How can one small binder satisfy a site that mixes oily helical side chains, a charged arginine, a cluster of asparagines and an aromatic-rich tail? That is the problem posed by the bacteriocin immunity protein of Companilactobacillus suantsaicola. All structures and outcomes here are computed predictions, and none has been checked by experiment.

Target sequence: MIKEVFMNQKEREKLMMDRLSKTYSDPEVKQDKQLSELILKAATDVDNGDDCNMVSSRLCRSMSLHAVLLNNENKSLPKAGLDLYNEIVHQKNIYDGIATAAFLSGIWFN

The starting design, a 78-residue minibinder: DEELKEEIEELVEELRRYQKASIELEYDKDSGMYRYVLRVENSKGEEAEVIFQAPDEETLEEFIIDFLRELIELLAEQ

Co-folded model of the target and the binder:
């Protein structure tokens, strides 16, 4: 039995905020200004009452775009950023089910 | 849908102006969904991989098209 199946909205918001806060505090994440801004935006959106699953979906997509942009500059996501991505990718909003039903299951660099 | 697949190919070709790029369609038996895997390689030979999944192929294709369009726009701004 998976506890996440029974989480209510408040519990999901708490978990999401804890994850965002932990990642935002990471020293390597702080050095990536664009990533820091994406995380702060997501936290602000949750705090303003946006649907947590929609925020997760938007964040994952934005992080994927950022990761490819970084790769083009011969850079990569900091590890804490990748950890956050993998933690939230399974919580992406399939609510209303359309384009956001697709989700990114992982980003990695070789 | 053939039109969507053609658009994906055109967008990946445009992406190749910036990085080596390929996109492959795979069936993921663990999730029971088809997935696209976008692979890009930078000038140092370092690779990034982005995986897209959806319950049906048309939704997946539309999601990838929207992603690639925005990605190319952002790359052009760099």

## Round 1: positions 52 and 71

What does F52L + L71N do? Binder Phe52, on strand 3, grazes target Phe103, while Leu71, on helix 2, rests against target Leu65, Val68 and Leu69.

Predicted binding is far weaker, and no reliable pose emerges. A polar amide probably suits that oily patch poorly, though the two changes cannot be separated.

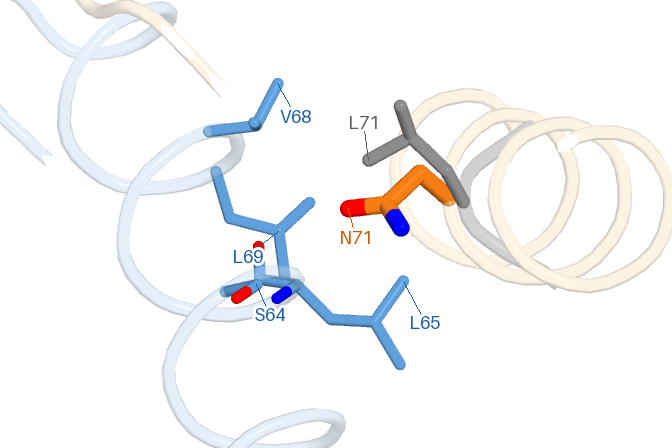
L71N overlaid on the starting pose, with the old side chain gray, the new one orange, and target Ser64, Leu65, Val68 and Leu69 blue. Only one of the repeated predictions is pictured each time, with dashes for its possible hydrogen bonds; the description keeps to bonds found in a majority of the models.

## Round 2: position 41

Does removing a charge with E41N matter? Binder Glu41, on strand 2, only brushes target Asn71.

Predicted binding is essentially unchanged, so the starting design stays. The pose shifts and binder Ala48 meets target Phe103, but Asn41 remains just as peripheral, which may explain the indifference.

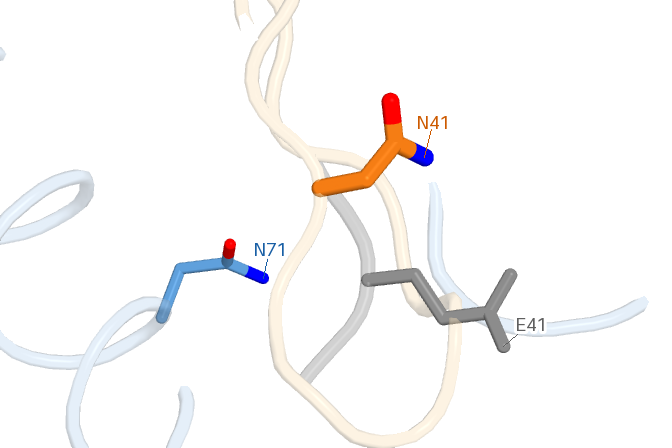
E41N beside target Asn71.

## Round 3: position 67

How does F67R fare? The ring of Phe67, on the binder's helix 2, lies against target Ser64 and Leu65.

It comes out far behind in the prediction, with no dependable placement on the target. The likely cost is putting a charge where a nonpolar ring covers the target helix.

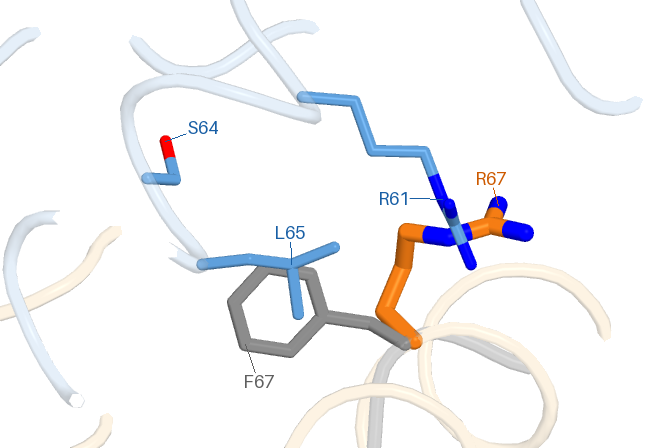
F67R overlaid on the starting pose, near target Arg61, Ser64 and Leu65.

## Round 4: position 66

What follows from D66K? Binder Asp66, on helix 2, hydrogen-bonds through its backbone to target Arg61.

The variant is greatly inferior by the score. Lys66 touches Arg61 without that bond, and binder Gln78 loses its bond to target Asn72 and its packing against Glu73. Repulsion between lysine and arginine is a plausible cause.

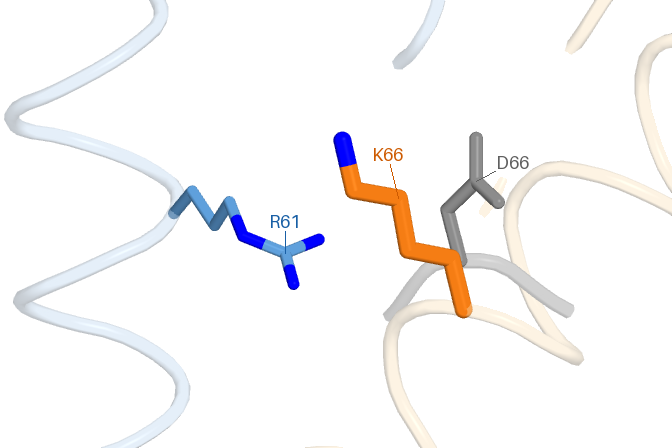
D66K beside target Arg61.

## Round 5: positions 48 and 49

How does strand 3 respond to A48D + E49R? Binder Ala48 sits against target Asn71, and Glu49 against target Trp108.

Predicted binding is sharply reduced, and the complex has no trustworthy pose. Burying an aspartate could be costly, but either change may be responsible.

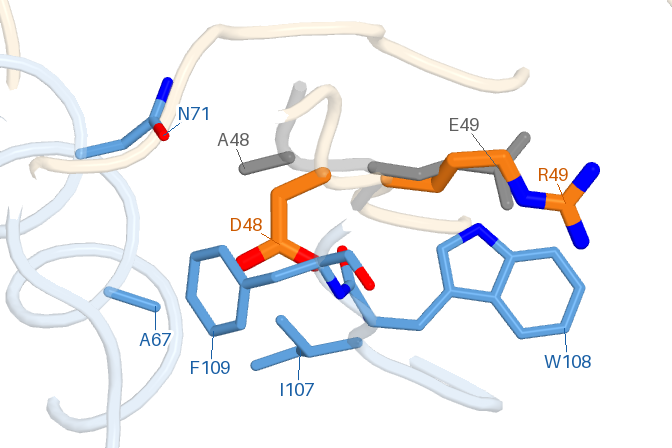
A48D + E49R overlaid on the starting pose, near target Asn71, Ile107, Trp108 and Phe109.

## Round 6: positions 18 and 42

What about Y18V + N42L? Binder Tyr18, on helix 1, skims target Asn72, while Asn42, on strand 2, hydrogen-bonds to target Asn71 and Asn74.

The pair falls far behind in the prediction and yields no convincing pose. Leucine's side chain cannot make the amide's hydrogen bonds, a likely liability, although Y18V may contribute.

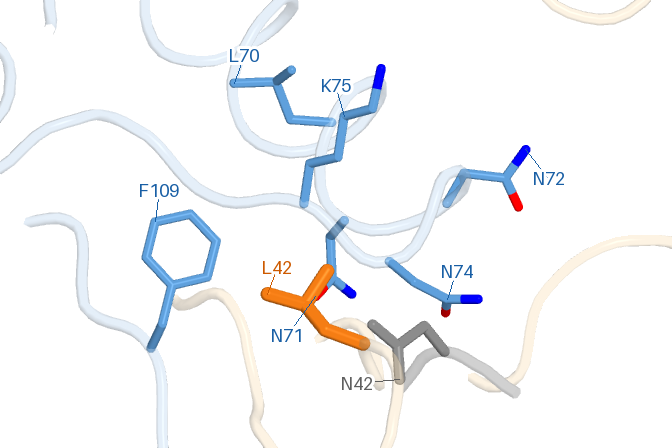
N42L overlaid on the starting pose, near target Asn71, Asn72 and Asn74.

## Round 7: positions 48 and 51

What comes of A48V + I51S on strand 3? Binder Ala48 contacts target Asn71, and Ile51 lightly touches target Phe103, Leu104 and Ser105.

Predicted binding is improved, and both changes enter the working design. Val48 still meets Asn71, while Ser51 grazes target Ala101 and Ala102. These contacts do not explain the gain, and neither change can be credited alone.

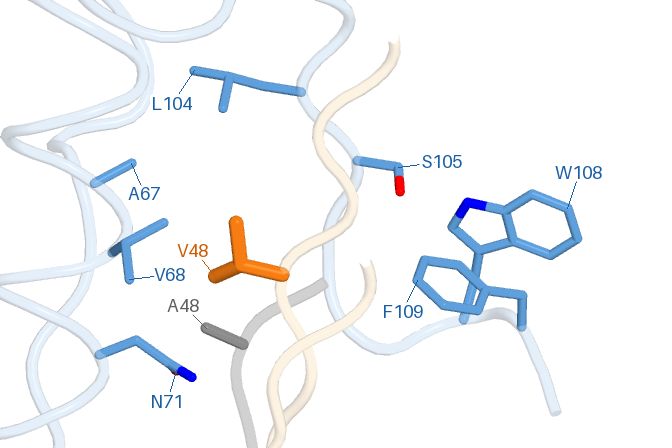
A48V among target Ala67, Val68, Asn71 and Phe109.

## Round 8: position 49

What happens when E49G removes a side chain from strand 3? Binder Glu49 now makes only glancing contact with target Phe103, Leu104 and Ser105.

The change comes out ahead in the prediction and joins A48V + I51S in the working design. The pose shifts, and Gly49 pairs backbone to backbone with target Trp108, as binder Glu47 does with Asn110. Binder Val48 and Val50 gain packing against target Phe109 and Ile107, respectively. Losing the glutamate probably makes room for the target's tail to lie alongside strand 3 and extend the binder's sheet.

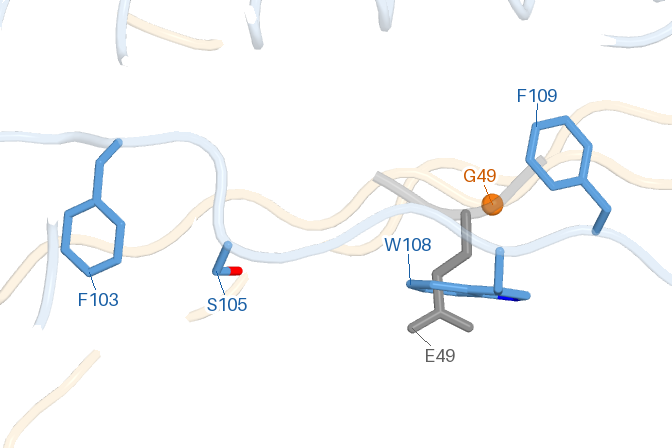
E49G with target Phe103, Ser105, Trp108 and Phe109.

## Round 9: positions 63 and 67

How does F63R + F67M affect helix 2? Binder Phe63 nestles against target Ala102, Phe103 and Leu104, and Phe67 against target Arg61, Ser64 and Leu65.

Predicted binding is weaker, so the pair is dropped. Of those partners, Arg63 keeps only Phe103 and Met67 only Leu65, and strand 3 loses its packing against target Ile107. The broad rings seem to fill this surface better, though their separate shares are unknown.

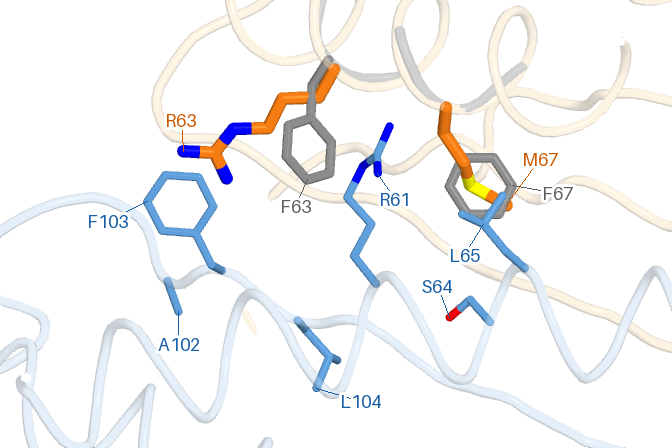
F63R + F67M with target Arg61, Ser64, Leu65, Ala102, Phe103 and Leu104.

## Round 10: positions 42 and 51

What is the effect of N42H + S51G? Binder Asn42 bonds to target Asn71 and Asn74. Binder Ser51 bonds to target Ser105 and Gly106 through both backbone and hydroxyl, and leans on Trp108.

The result is inferior by the score and is not kept. His42 bonds to Asn74 but no longer to Asn71, while Gly51 retains the backbone pairing without the side-chain contacts. Either loss could account for the decline.

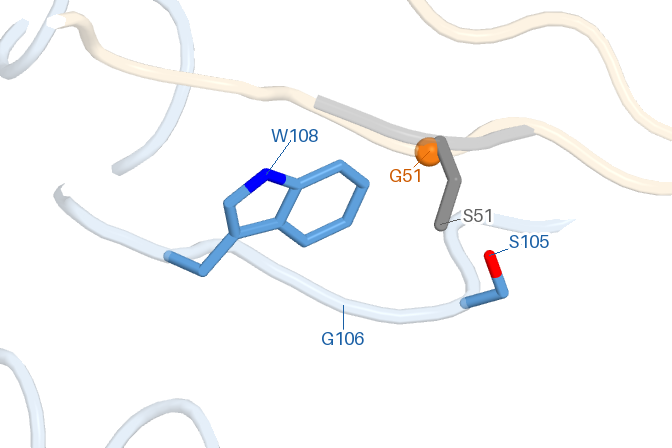
S51G with target Ser105, Gly106 and Trp108.

## Round 11: positions 51 and 54

Where does S51P + A54I lead? On strand 3, binder Ser51 pairs with target Ser105 and Gly106, and Ala54 touches target Ala102.

Predicted binding is much weaker than for the working design. Pro51 contacts target Phe103 and Gly106 without hydrogen bonds, and Ile54 finds no consistent partner. Proline lacks a backbone NH and probably disrupts the strand pairing, though A54I may add to the damage.

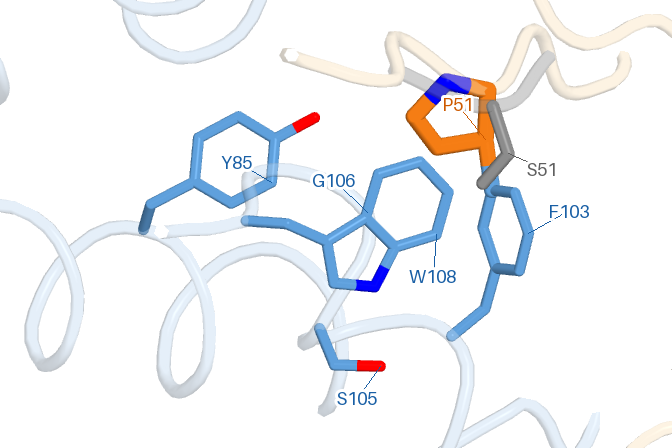
S51P with target Phe103, Ser105, Gly106 and Trp108.

## Round 12: positions 47 and 50

Does E47R + V50L shift the balance? On strand 3, binder Glu47 bonds to target Asn110 through backbone and side chain, and Val50 rests on target Ser64 and Ile107.

The variant is about level by the score and is not adopted. Arg47 keeps the backbone bond, Leu50 keeps both partners, and binder Thr59 reaches target Ala101 and Ala102. The charge reversal is probably tolerated because position 47 works mainly through its backbone.

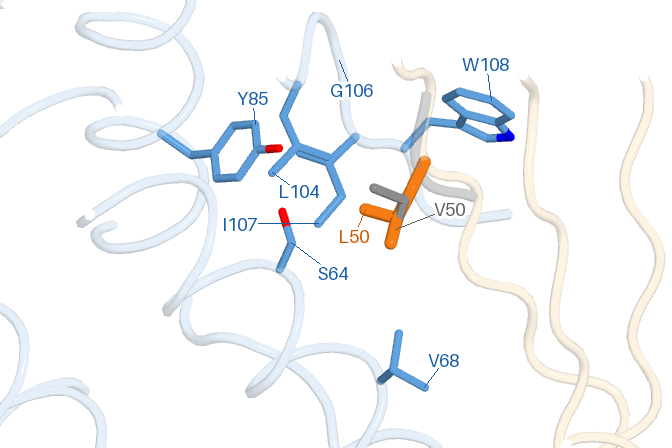
V50L with target Ser64, Val68, Leu104 and Ile107.

## Round 13: position 46

What does E46Y bring to strand 3? Binder Glu46 hydrogen-bonds through its backbone to target Asn71.

Predicted binding is about the same, and Glu46 stays. Tyr46 makes the same bond, which suggests that the side chain matters little here. Some packing elsewhere, including binder Pro55 against target Ala99, disappears without evident cost.

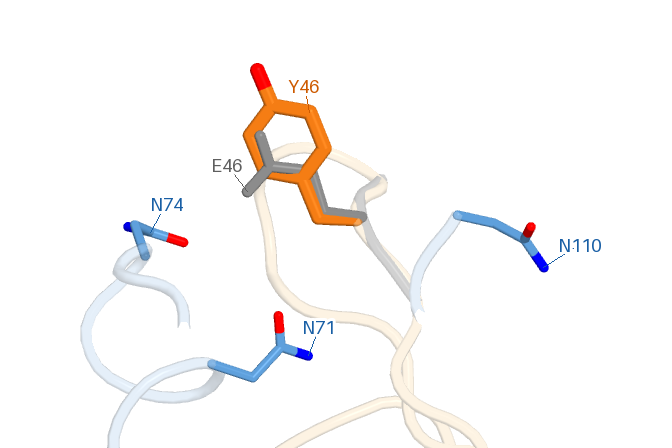
E46Y with target Asn71, Asn74 and Asn110.

## Round 14: position 51

What if S51A removes just the hydroxyl? In binder Ser51, that group bonds to target Ser105 and the backbone of Gly106.

The two designs come out roughly even in the prediction, and Ser51 remains. Ala51 preserves the backbone pairing and the contact with target Trp108. The hydroxyl therefore looks dispensable, and its loss alone is unlikely to explain round 10.

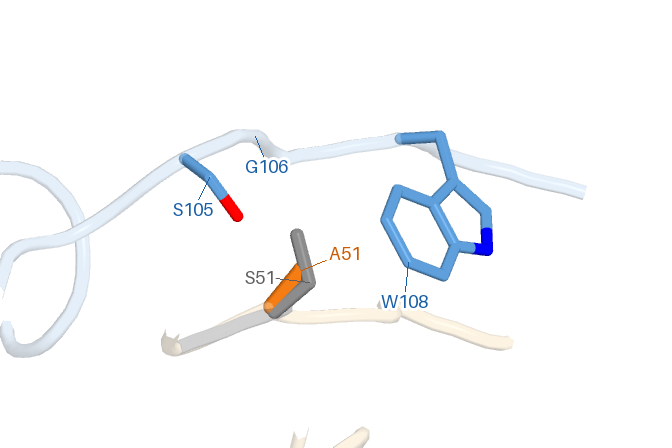
S51A with target Ser105, Gly106 and Trp108.

## Round 15: position 71

How does the larger side chain of L71F compare? In the working design, Leu71 on helix 2 touches target Leu65 and Val68.

Predicted binding is effectively unchanged, so leucine stays. Phe71 also reaches target Leu69, but binder Gln19 trades its bonds to target Val68 and Asn71 for one to Asn72. Together with round 1, this suggests that nonpolar character matters more here than exact size.

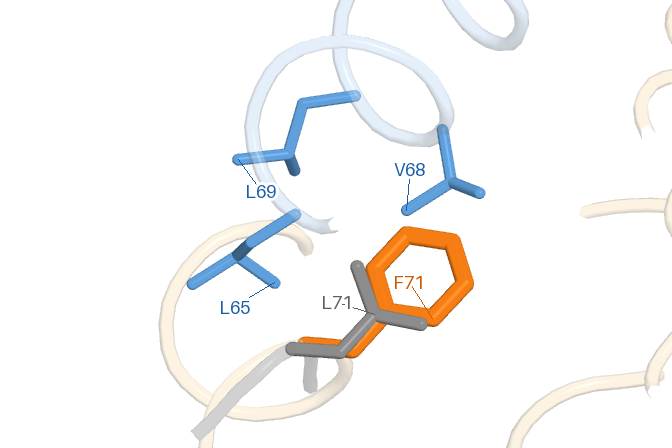
L71F with target Leu65, Val68 and Leu69.

## Round 16: position 42

What does N42T do on strand 2? Binder Asn42 bonds to the side chains of target Asn71 and Asn74, and to the backbone of Asn71.

Predicted binding is greatly reduced, and the change is discarded. Thr42 scarcely reaches either asparagine, and binder Glu46 loses its bond to target Asn71. Threonine is polar, but apparently too short to reproduce the amide's network.

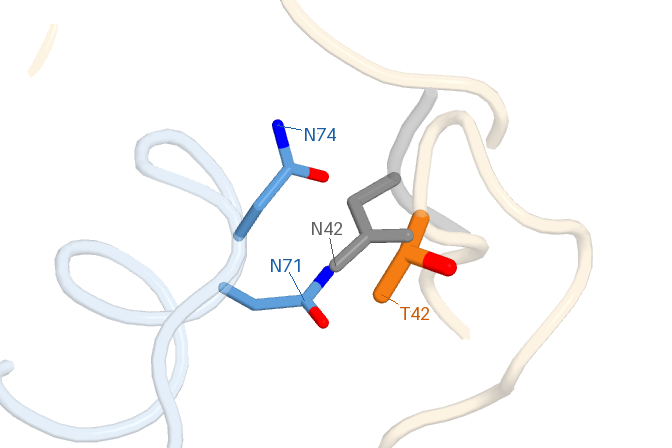
N42T with target Asn71 and Asn74.

## What does this target want from a binder?

The best design overall carries A48V + E49G + I51S. Its predicted binding is far stronger than that of the start, and its interface is modelled with confidence.

Final sequence: DEELKEEIEELVEELRRYQKASIELEYDKDSGMYRYVLRVENSKGEEVGVSFQAPDEETLEEFIIDFLRELIELLAEQ

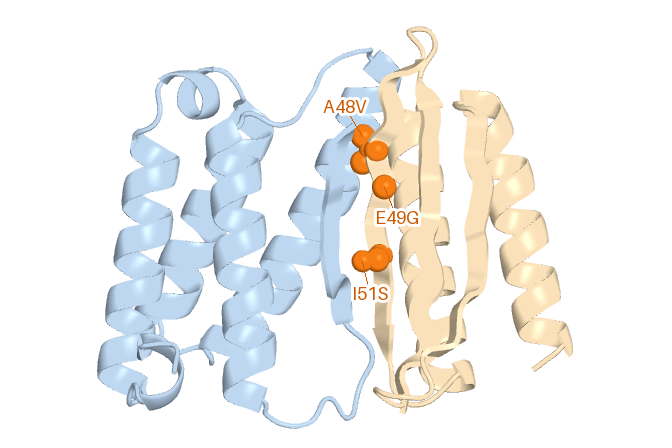
The final complex, with the target pale blue, the binder pale orange, and the side chains that differ from the start as orange spheres.

The predictions favor a binder strand that pairs with the target's tail, from Phe103 to Asn110, through the backbones of binder positions 47, 49, 51 and 53. Glycine is preferred to glutamate at 49, and serine or alanine suits 51. Valine at 48 and valine or leucine at 50 supply nonpolar packing against target Ile107, while the side chains at binder positions 41, 46 and 47 appear more forgiving.

Along the binder's helix 2, they favor aromatic rings at 63 and 67 and leucine or phenylalanine at 71, together covering target Phe103, Leu104, Leu65 and Val68. Binder Asp66 and Glu70 give target Arg61 acidic neighbours, the latter forming a salt bridge, and binder Asn42 bridges target Asn71 and Asn74.

The clearest things to avoid in the binder are positive charge at 66 or 67 and loss of the amide at 42. Proline at 51, asparagine at 71, arginine at 63, and aspartate at 48 with arginine at 49 also look unfavorable, although that evidence comes only from paired changes.